# A nanobody against a Neisseriaceae GIY-YIG nuclease family protein

The target was a GIY-YIG nuclease family protein from Neisseriaceae.

Target sequence: MSYENILLAVDTLVRSPAVDYYLIGITRDVKGRRASYNSKAIGCKLFYILETDLDADSAIEMEERLFNEVTSNKQRLLYKKYNTLKRDNSHRASFGGRKGEDSNYSVYMAVWVKED

Starting nanobody, numbered sequentially along the chain: DVQLVESGGGLVQAGGSLGLSCAASGTIFKYGQMGWYRQAPGKQREMVATSRGESRIDYADSAKGRFTISRDNAKNTVYLQMNSLKPEDTAVYYCNYVRLGPSGGIENYWGQGTQVTVSS

The predicted pose of the binder on its target:
Amino acid sequence: MSYENILLAVDTLVRSPAVDYYLIGITRDVKGRRASYNSKAIGCKLFYILETDLDADSAIEMEERLFNEVTSNKQRLLYKKYNTLKRDNSHRASFGGRKGEDSNYSVYMAVWVKED
Amino acid sequence: DVQLVESGGGLVQAGGSLGLSCAASGTIFKYGQMGWYRQAPGKQREMVATSRGESRIDYADSAKGRFTISRDNAKNTVYLQMNSLKPEDTAVYYCNYVRLGPSGGIENYWGQGTQVTVSS
Repeated sequence: MSYENILLAVDTLVRSPAVDYYLIGITRDVKGRRASYNSKAIGCKLFYILETDLDADSAIEMEERLFNEVTSNKQRLLYKKYNTLKRDNSHRASFGGRKGEDSNYSVYMAVWVKED
Repeated sequence: DVQLVESGGGLVQAGGSLGLSCAASGTIFKYGQMGWYRQAPGKQREMVATSRGESRIDYADSAKGRFTISRDNAKNTVYLQMNSLKPEDTAVYYCNYVRLGPSGGIENYWGQGTQVTVSS
């Protein structure tokens, strides 16, 4: 999926009134990462895979590019709904370390829905 | 990093009330779980109450109906109002915050604890 199509999908989802917060990250372990976000203590309801089968450099570049774009304008819903901890500290969800092979990275979007 | 500081502990007679507070120094995410745990001498630390967001509240059976957790995200503070206290509520009470850390994975932050002693 091209960067532009990924960004369009993210923007489309974020416009939904049901979405409270979101973030974008990368992982080589989709199952484990989904389980961590879905855990009771983290409470993330939705977990979308936006891209698969990236090498490490491409995944890191994609995460950085998407993060910079969605946080670039404080007036946009993309900014306002981005996870406040990561947004306000300029931290990408996955930055800071990776191990293993240079491939099999996925780009994901984790979504917190509004509580009723 | 997040640092948690509890306050409000003390000595109270059975049937009395205490309010605990826990201030966090650092950014707190609305959906990150905060909570109160307690540990009595010779026992394992146990959950008392947790809050994720404003509406996802869980209580231990021993706390239901007597304790109320609340949260002020603007002040980065979580509270535990304890009413109808019993001697078996005597413990060190710990504040907890759970988040996804900068390197990925789940991180737990704990305060130093505040002593609650309920005399009969």

All structures and binding outcomes described here were computed, not measured.

## Candidate 1: R52Y/S55N/G101Q

R52Y/S55N/G101Q impaired predicted binding relative to the starting design, which remained the parent. In the binder's CDR2, Arg52 had hydrogen-bonded to the backbone of target Lys40, and Ser55 to target Glu115, while Gly101 in CDR3 grazed target Lys86. The candidate could not be placed reliably on the target, perhaps because those polar links were disturbed.

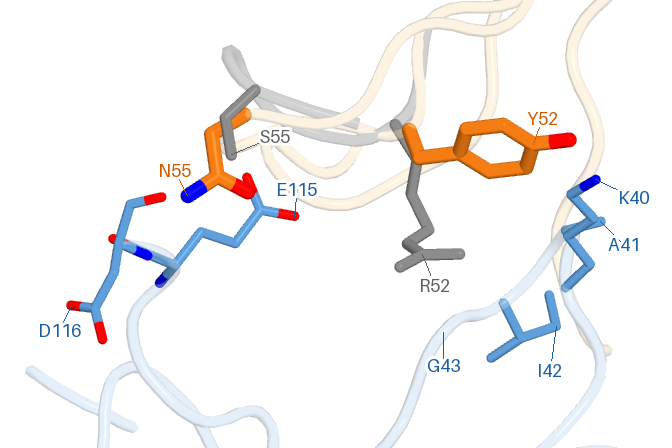
R52Y/S55N is overlaid on the parent's pose near target Lys40 and Glu115, with old side chains gray, new ones orange and target residues blue. Each close-up shows one of several predicted models, with close polar atoms joined by dashes; a bond that most other predictions lack is treated as absent in the text.

## Candidate 2: G101E

The predicted affinity conferred by G101E trailed the parent's. A glutamate beside target Lys86 might have formed a salt bridge, yet no dependable complex emerged. The binder's CDR3 may have needed the small size or backbone freedom of Gly101.

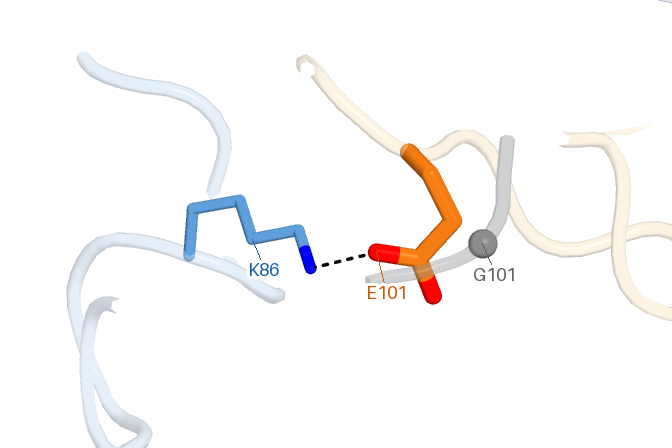
G101E is shown beside target Lys86.

## Candidate 3: D58V/V98L/G104S

With D58V/V98L/G104S, modelled engagement of the target waned. Binder Asp58 had formed a salt bridge with target Lys40 and binder Val98 had rested against target Ala41, whereas Gly104 had no lasting partner. Valine could not preserve the bridge, but the candidate's position was uncertain and no single change could be blamed.

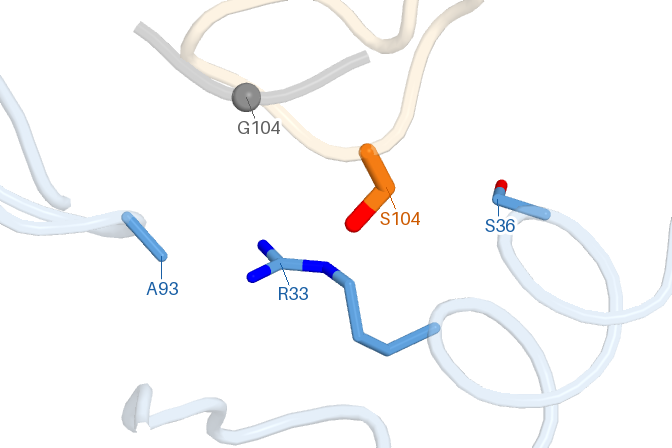
G104S is overlaid near target Arg33, Ser36 and Ala93.

## Candidate 4: R56Y/V98W

When R56Y/V98W was put into the binder, predicted affinity fell. Replacing binder Arg56 removed a positive charge near target Lys45, in principle a relief. Tryptophan, however, may have been too bulky where binder Val98 had met target Ala41, although no trustworthy structure was available to show this.

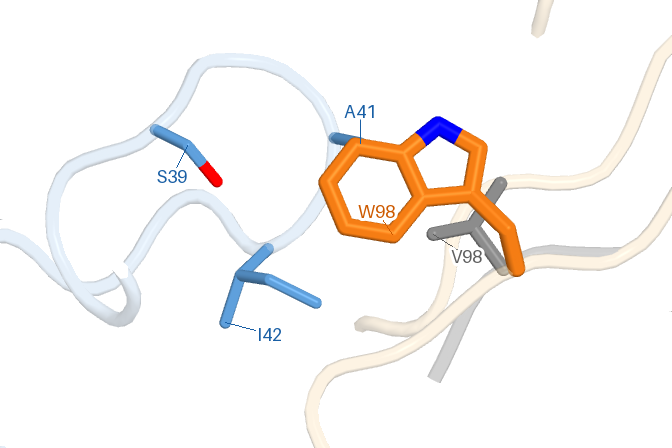
V98W is overlaid near target Ser39, Ala41 and Ile42.

## Candidate 5: I28H/S55H/L100S

Versus the parent, I28H/S55H/L100S was predicted to bind worse, with no clear binding mode. Binder Ile28 had only brushed target Thr84. Likelier costs were the hydrogen bonding of binder Ser55 to target Glu115 and the nonpolar contact of binder Leu100 with target Tyr37.

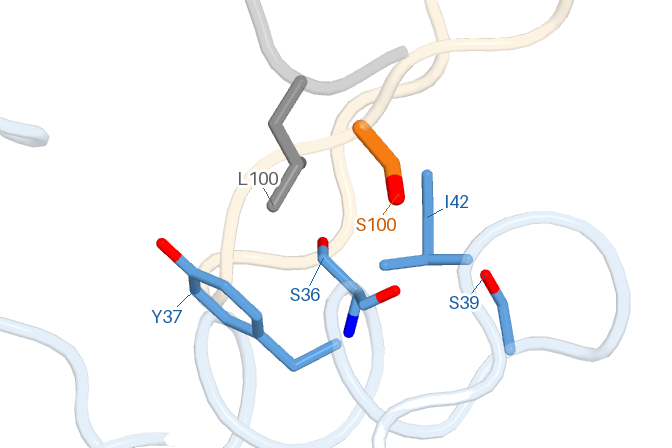
L100S is overlaid near target Ser36 and Tyr37.

## Candidate 6: T27F/F29I

Set against the parent, T27F/F29I was the weaker predicted binder and lacked a settled orientation. In CDR1, Thr27 had lain at the interface's edge, while Phe29 nestled among target Tyr21, Asn83 and Trp112. Branched isoleucine plausibly fitted this aromatic patch less well than a flat ring.

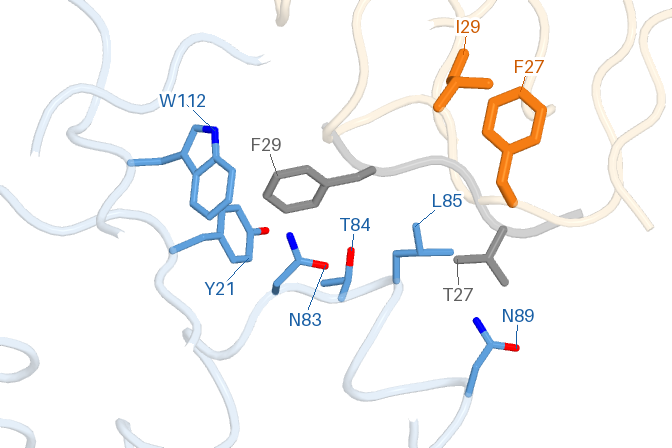
T27F/F29I is overlaid near target Tyr21, Thr84 and Trp112.

## Candidate 7: R52H/R99H

The binder was changed by R52H/R99H, and computed binding suffered. Its Arg52 had reached the backbone of target Lys40, and its Arg99 had skimmed target Ile42 and Leu85. Shorter, largely neutral histidines may have lacked that reach, though their own contacts could not be established.

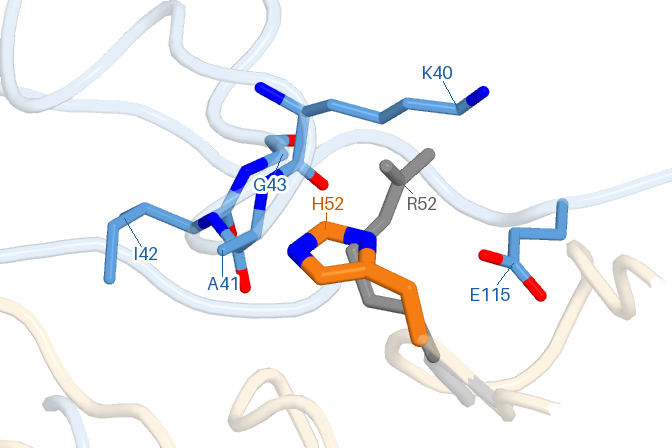
R52H is overlaid near target Lys40 and Gly43.

## Candidate 8: L100H

The affinity expected from L100H fell short of the parent's, and no convincing complex formed. Because the change stood alone, it suggested that target Tyr37 was better served by the binder's aliphatic Leu100 than by a polar ring.

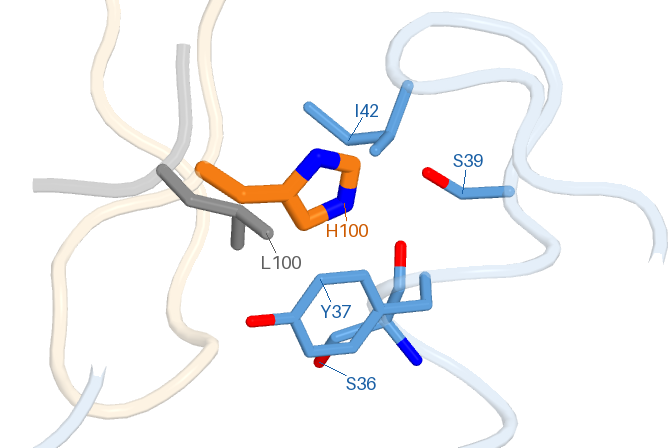
L100H is overlaid near target Tyr37 and Ile42.

## Candidate 9: F29Y/K30R/Q33Y

Predicted engagement by F29Y/K30R/Q33Y weakened. Binder Phe29 had occupied the aromatic patch, Lys30 had formed a salt bridge with target Asp20, and Gln33 had bonded backbone to backbone with target Ala41. With the new geometry unresolved, the effects of these CDR1 changes could not be separated.

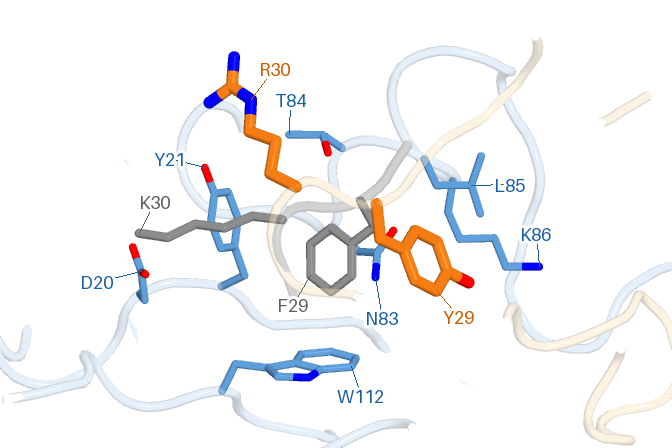
F29Y/K30R is overlaid near target Asp20, Tyr21 and Trp112.

## Candidate 10: Y31F/P102R/I106Y

When Y31F/P102R/I106Y was introduced, modelled affinity dropped and the binder's placement became doubtful. Its Tyr31 had hydrogen-bonded to target Asp20, which a phenylalanine side chain cannot do. Its Pro102 and Ile106 had made only glancing contact, but their larger replacements may also have mattered.

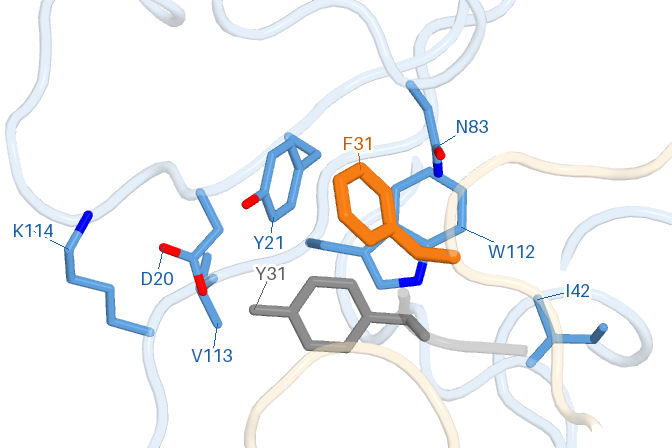
Y31F is shown with target Asp20, Tyr21 and Trp112.

## Candidate 11: G53S/E54Y/L100K

Compared with the parent, still the starting design, G53S/E54Y/L100K was predicted to bind less well and had no well-defined position. Binder Gly53 and Glu54 had scarcely met target Glu115. Lysine in place of binder Leu100 put a charge by target Tyr37, possibly spoiling a nonpolar contact.

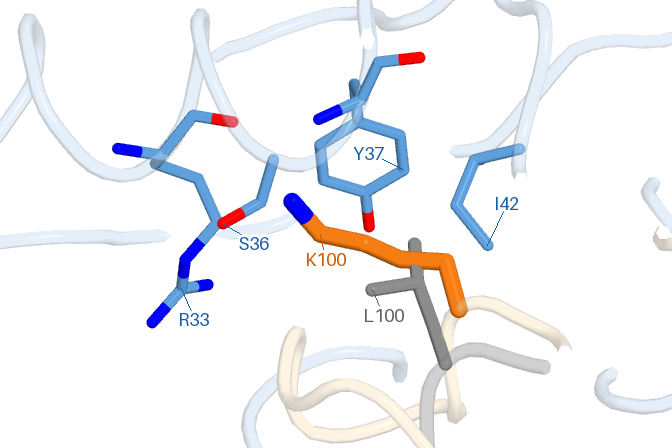
L100K is overlaid near target Arg33 and Tyr37.

## Candidate 12: G32F/R56Y

Set against the parent, G32F/R56Y was the tighter predicted binder and became the new parent. Binder Gly32 had merely grazed target Ala41, whereas Phe32 lay against target Ile42, Leu85 and Trp112, apparently filling a hydrophobic hollow. Binder Tyr56 leaned on target Glu115 and removed the like-charge pairing with target Lys45, although binder Glu54 now sat close to the similarly charged Glu115. Either change could have supplied the gain.

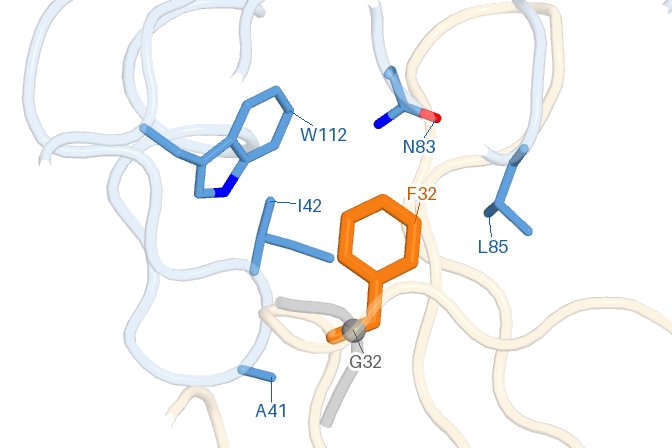
G32F is shown with target Ile42, Leu85 and Trp112.

## Candidate 13: G104N

The change G104N enhanced predicted binding and was carried forward. Binder Gly104 had hardly reached target Arg33 and Ser36. Asn104 hydrogen-bonded to target Asp29 and the backbone of target Arg33, and rested against target Gly32 and Arg33, so an amide seemed to suit this polar surface.

Elsewhere, binder Thr27, Arg52 and Arg99 gained contact with target Asp88, Ile42 and Ser90, respectively, while binder Tyr31, Phe32 and Arg52 lost interactions with target Val113, Leu85 and Lys40.

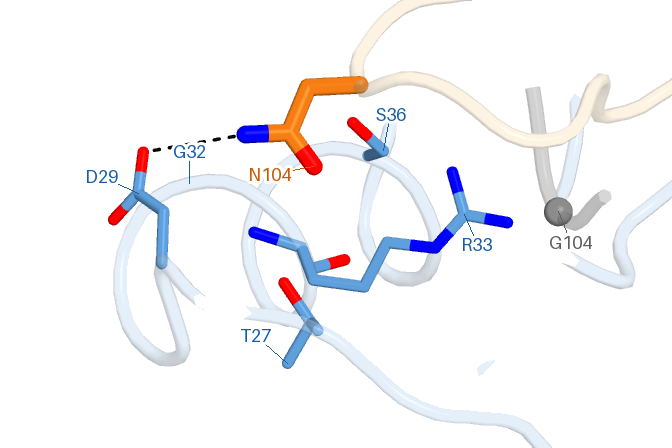
G104N is shown near target Asp29 and Arg33, with the earlier binder overlaid on the new pose.

## Candidate 14: Y56R/Y97D/I106V

The computed affinity conferred by Y56R/Y97D/I106V exceeded the parent's, and all three changes were kept. Binder Val106 settled against target Ser36 and Ile42, where isoleucine had made only faint contact. The restored Arg56 gave up tyrosine's contact with target Glu115 and lay near the like charge of target Lys40. Binder Tyr97 had brushed target Asp88, and Asp97 had no steady partner.

The binder also shifted, recovering the interactions lost in the previous step while shedding some packing by its Thr27 and Arg52. This reseating may have helped, but no change was isolated.

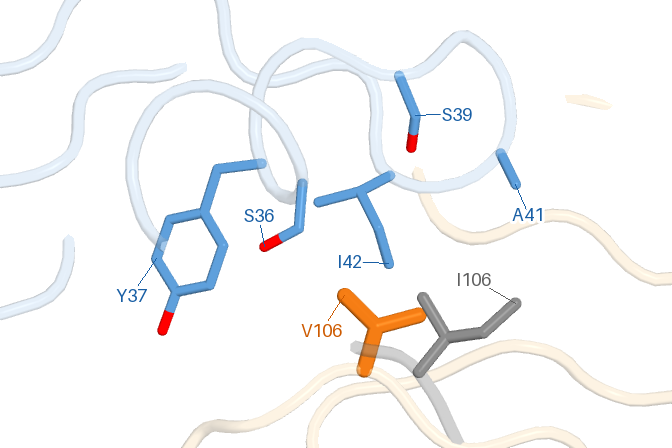
I106V is shown with target Ser36 and Ile42.

## Candidate 15: F32W

With F32W, predicted engagement waned. Binder Trp32 only skimmed target Ala41 and Leu85, losing phenylalanine's close fit with target Ile42, Leu85 and Trp112. The indole was probably too large for the hollow, and new salt bridges from binder Arg52 to target Glu115 and binder Asp58 to target Lys40 did not compensate.

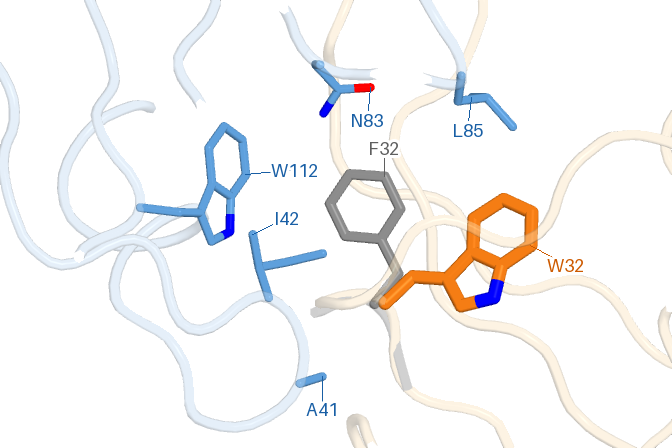
F32W is shown with target Ala41, Leu85 and Trp112.

## Candidate 16: F32M/G53V

When F32M/G53V was put into the parent, predicted affinity fell steeply, leaving no credible complex. Flexible methionine may have filled the hollow less well than binder Phe32, or valine in place of binder Gly53 may have strained CDR2 near target Glu115.

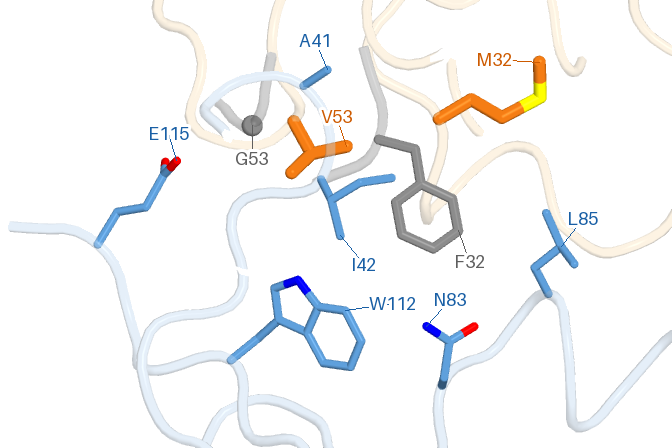
F32M/G53V is overlaid near target Ile42, Trp112 and Glu115.

## Candidate 17: F29H/R99V

Versus the parent, F29H/R99V was predicted to bind far worse and could not be positioned with confidence. Histidine offered the aromatic patch a more polar ring than binder Phe29, and valine lacked the length with which binder Arg99 had lain against target Leu85. Both may have contributed.

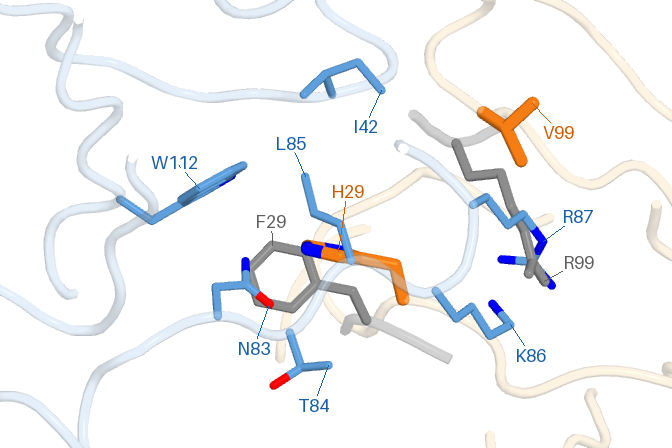
F29H/R99V is shown with target Asn83, Leu85 and Trp112.

## Candidate 18: F29I/F32S/R99K

Set against the parent, F29I/F32S/R99K was much the weaker predicted binder, with no reliable geometry. It removed both binder phenylalanines that had met target Trp112. That seemed a likelier cause than the conservative replacement of binder Arg99 beside target Leu85.

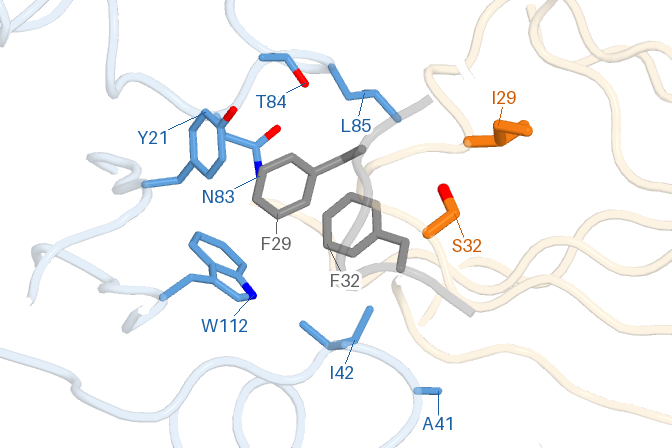
F29I/F32S is overlaid near target Tyr21, Leu85 and Trp112.

## Candidate 19: F29Y

The change F29Y severely impaired predicted binding. Binder Tyr29 left target Tyr21, Asn83 and Trp112 for target Leu23 and Asp88, hydrogen-bonding to the latter. The displaced binder gained backbone hydrogen bonds to target Asn83 and Thr84, but its Lys30 lost the salt bridge to target Asp20, and its Tyr31 lost contacts with target Val113 and Glu115. The original site apparently could not accommodate the added hydroxyl.

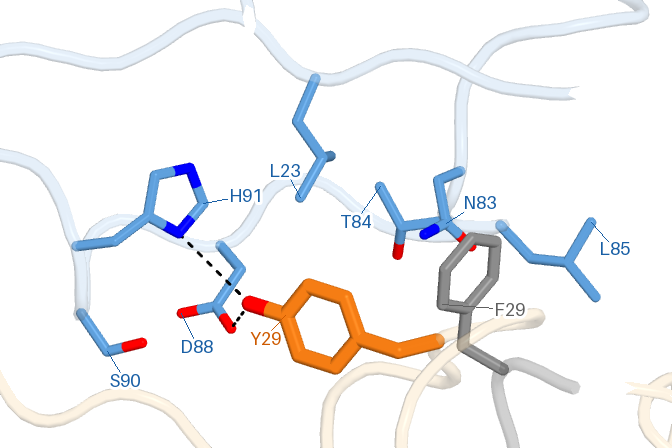
F29Y is shown with target Leu23, Asn83 and Asp88.

## The final design: G32F/Y97D/G104N/I106V

Candidate 14 was the best overall, with a confidently modelled interface and far better predicted binding than the starting design.

Final sequence: DVQLVESGGGLVQAGGSLGLSCAASGTIFKYFQMGWYRQAPGKQREMVATSRGESRIDYADSAKGRFTISRDNAKNTVYLQMNSLKPEDTAVYYCNDVRLGPSNGVENYWGQGTQVTVSS

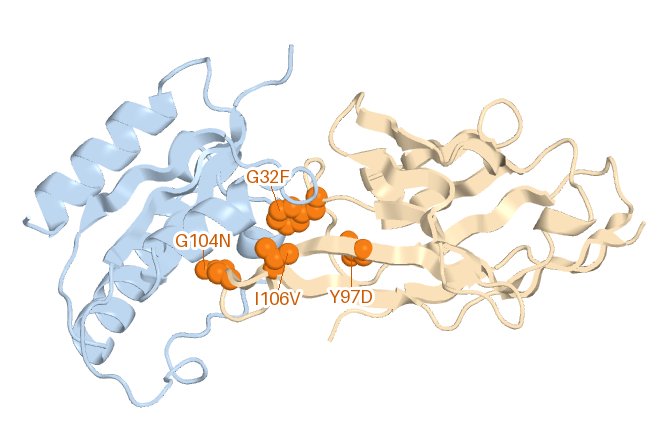
The final complex is shown with the target pale blue, the binder pale orange and side chains that differ from the start as orange spheres.

The predictions favored an aromatic CDR1 gathered around target Trp112. Binder Phe29 also met target Tyr21 and Asn83, and binder Phe32 met target Ile42 and Leu85. Alongside them, binder Lys30 and Tyr31 offered a positive charge and a hydrogen bond to target Asp20, while binder Gln33 and Arg52 held the target backbone at Ala41 and Lys40.

In CDR3, the favored design had compact valines at 98 and 106, nonpolar Leu100 against target Tyr37, a long Arg99 against target Leu85, and glycine at 101. Polar Asn104 helped as a lone change, though its partners moved to target Tyr37 and Lys86 in the final model.

The predictions argued most directly against a hydroxyl at binder position 29, a larger ring at 32, a polar side chain at 100 and glutamate at 101. Close fit appeared to matter more than ideal charge pairing: like charges near binder Glu54 and Arg56 were tolerated, whereas new salt bridges did not make up for lost aromatic packing.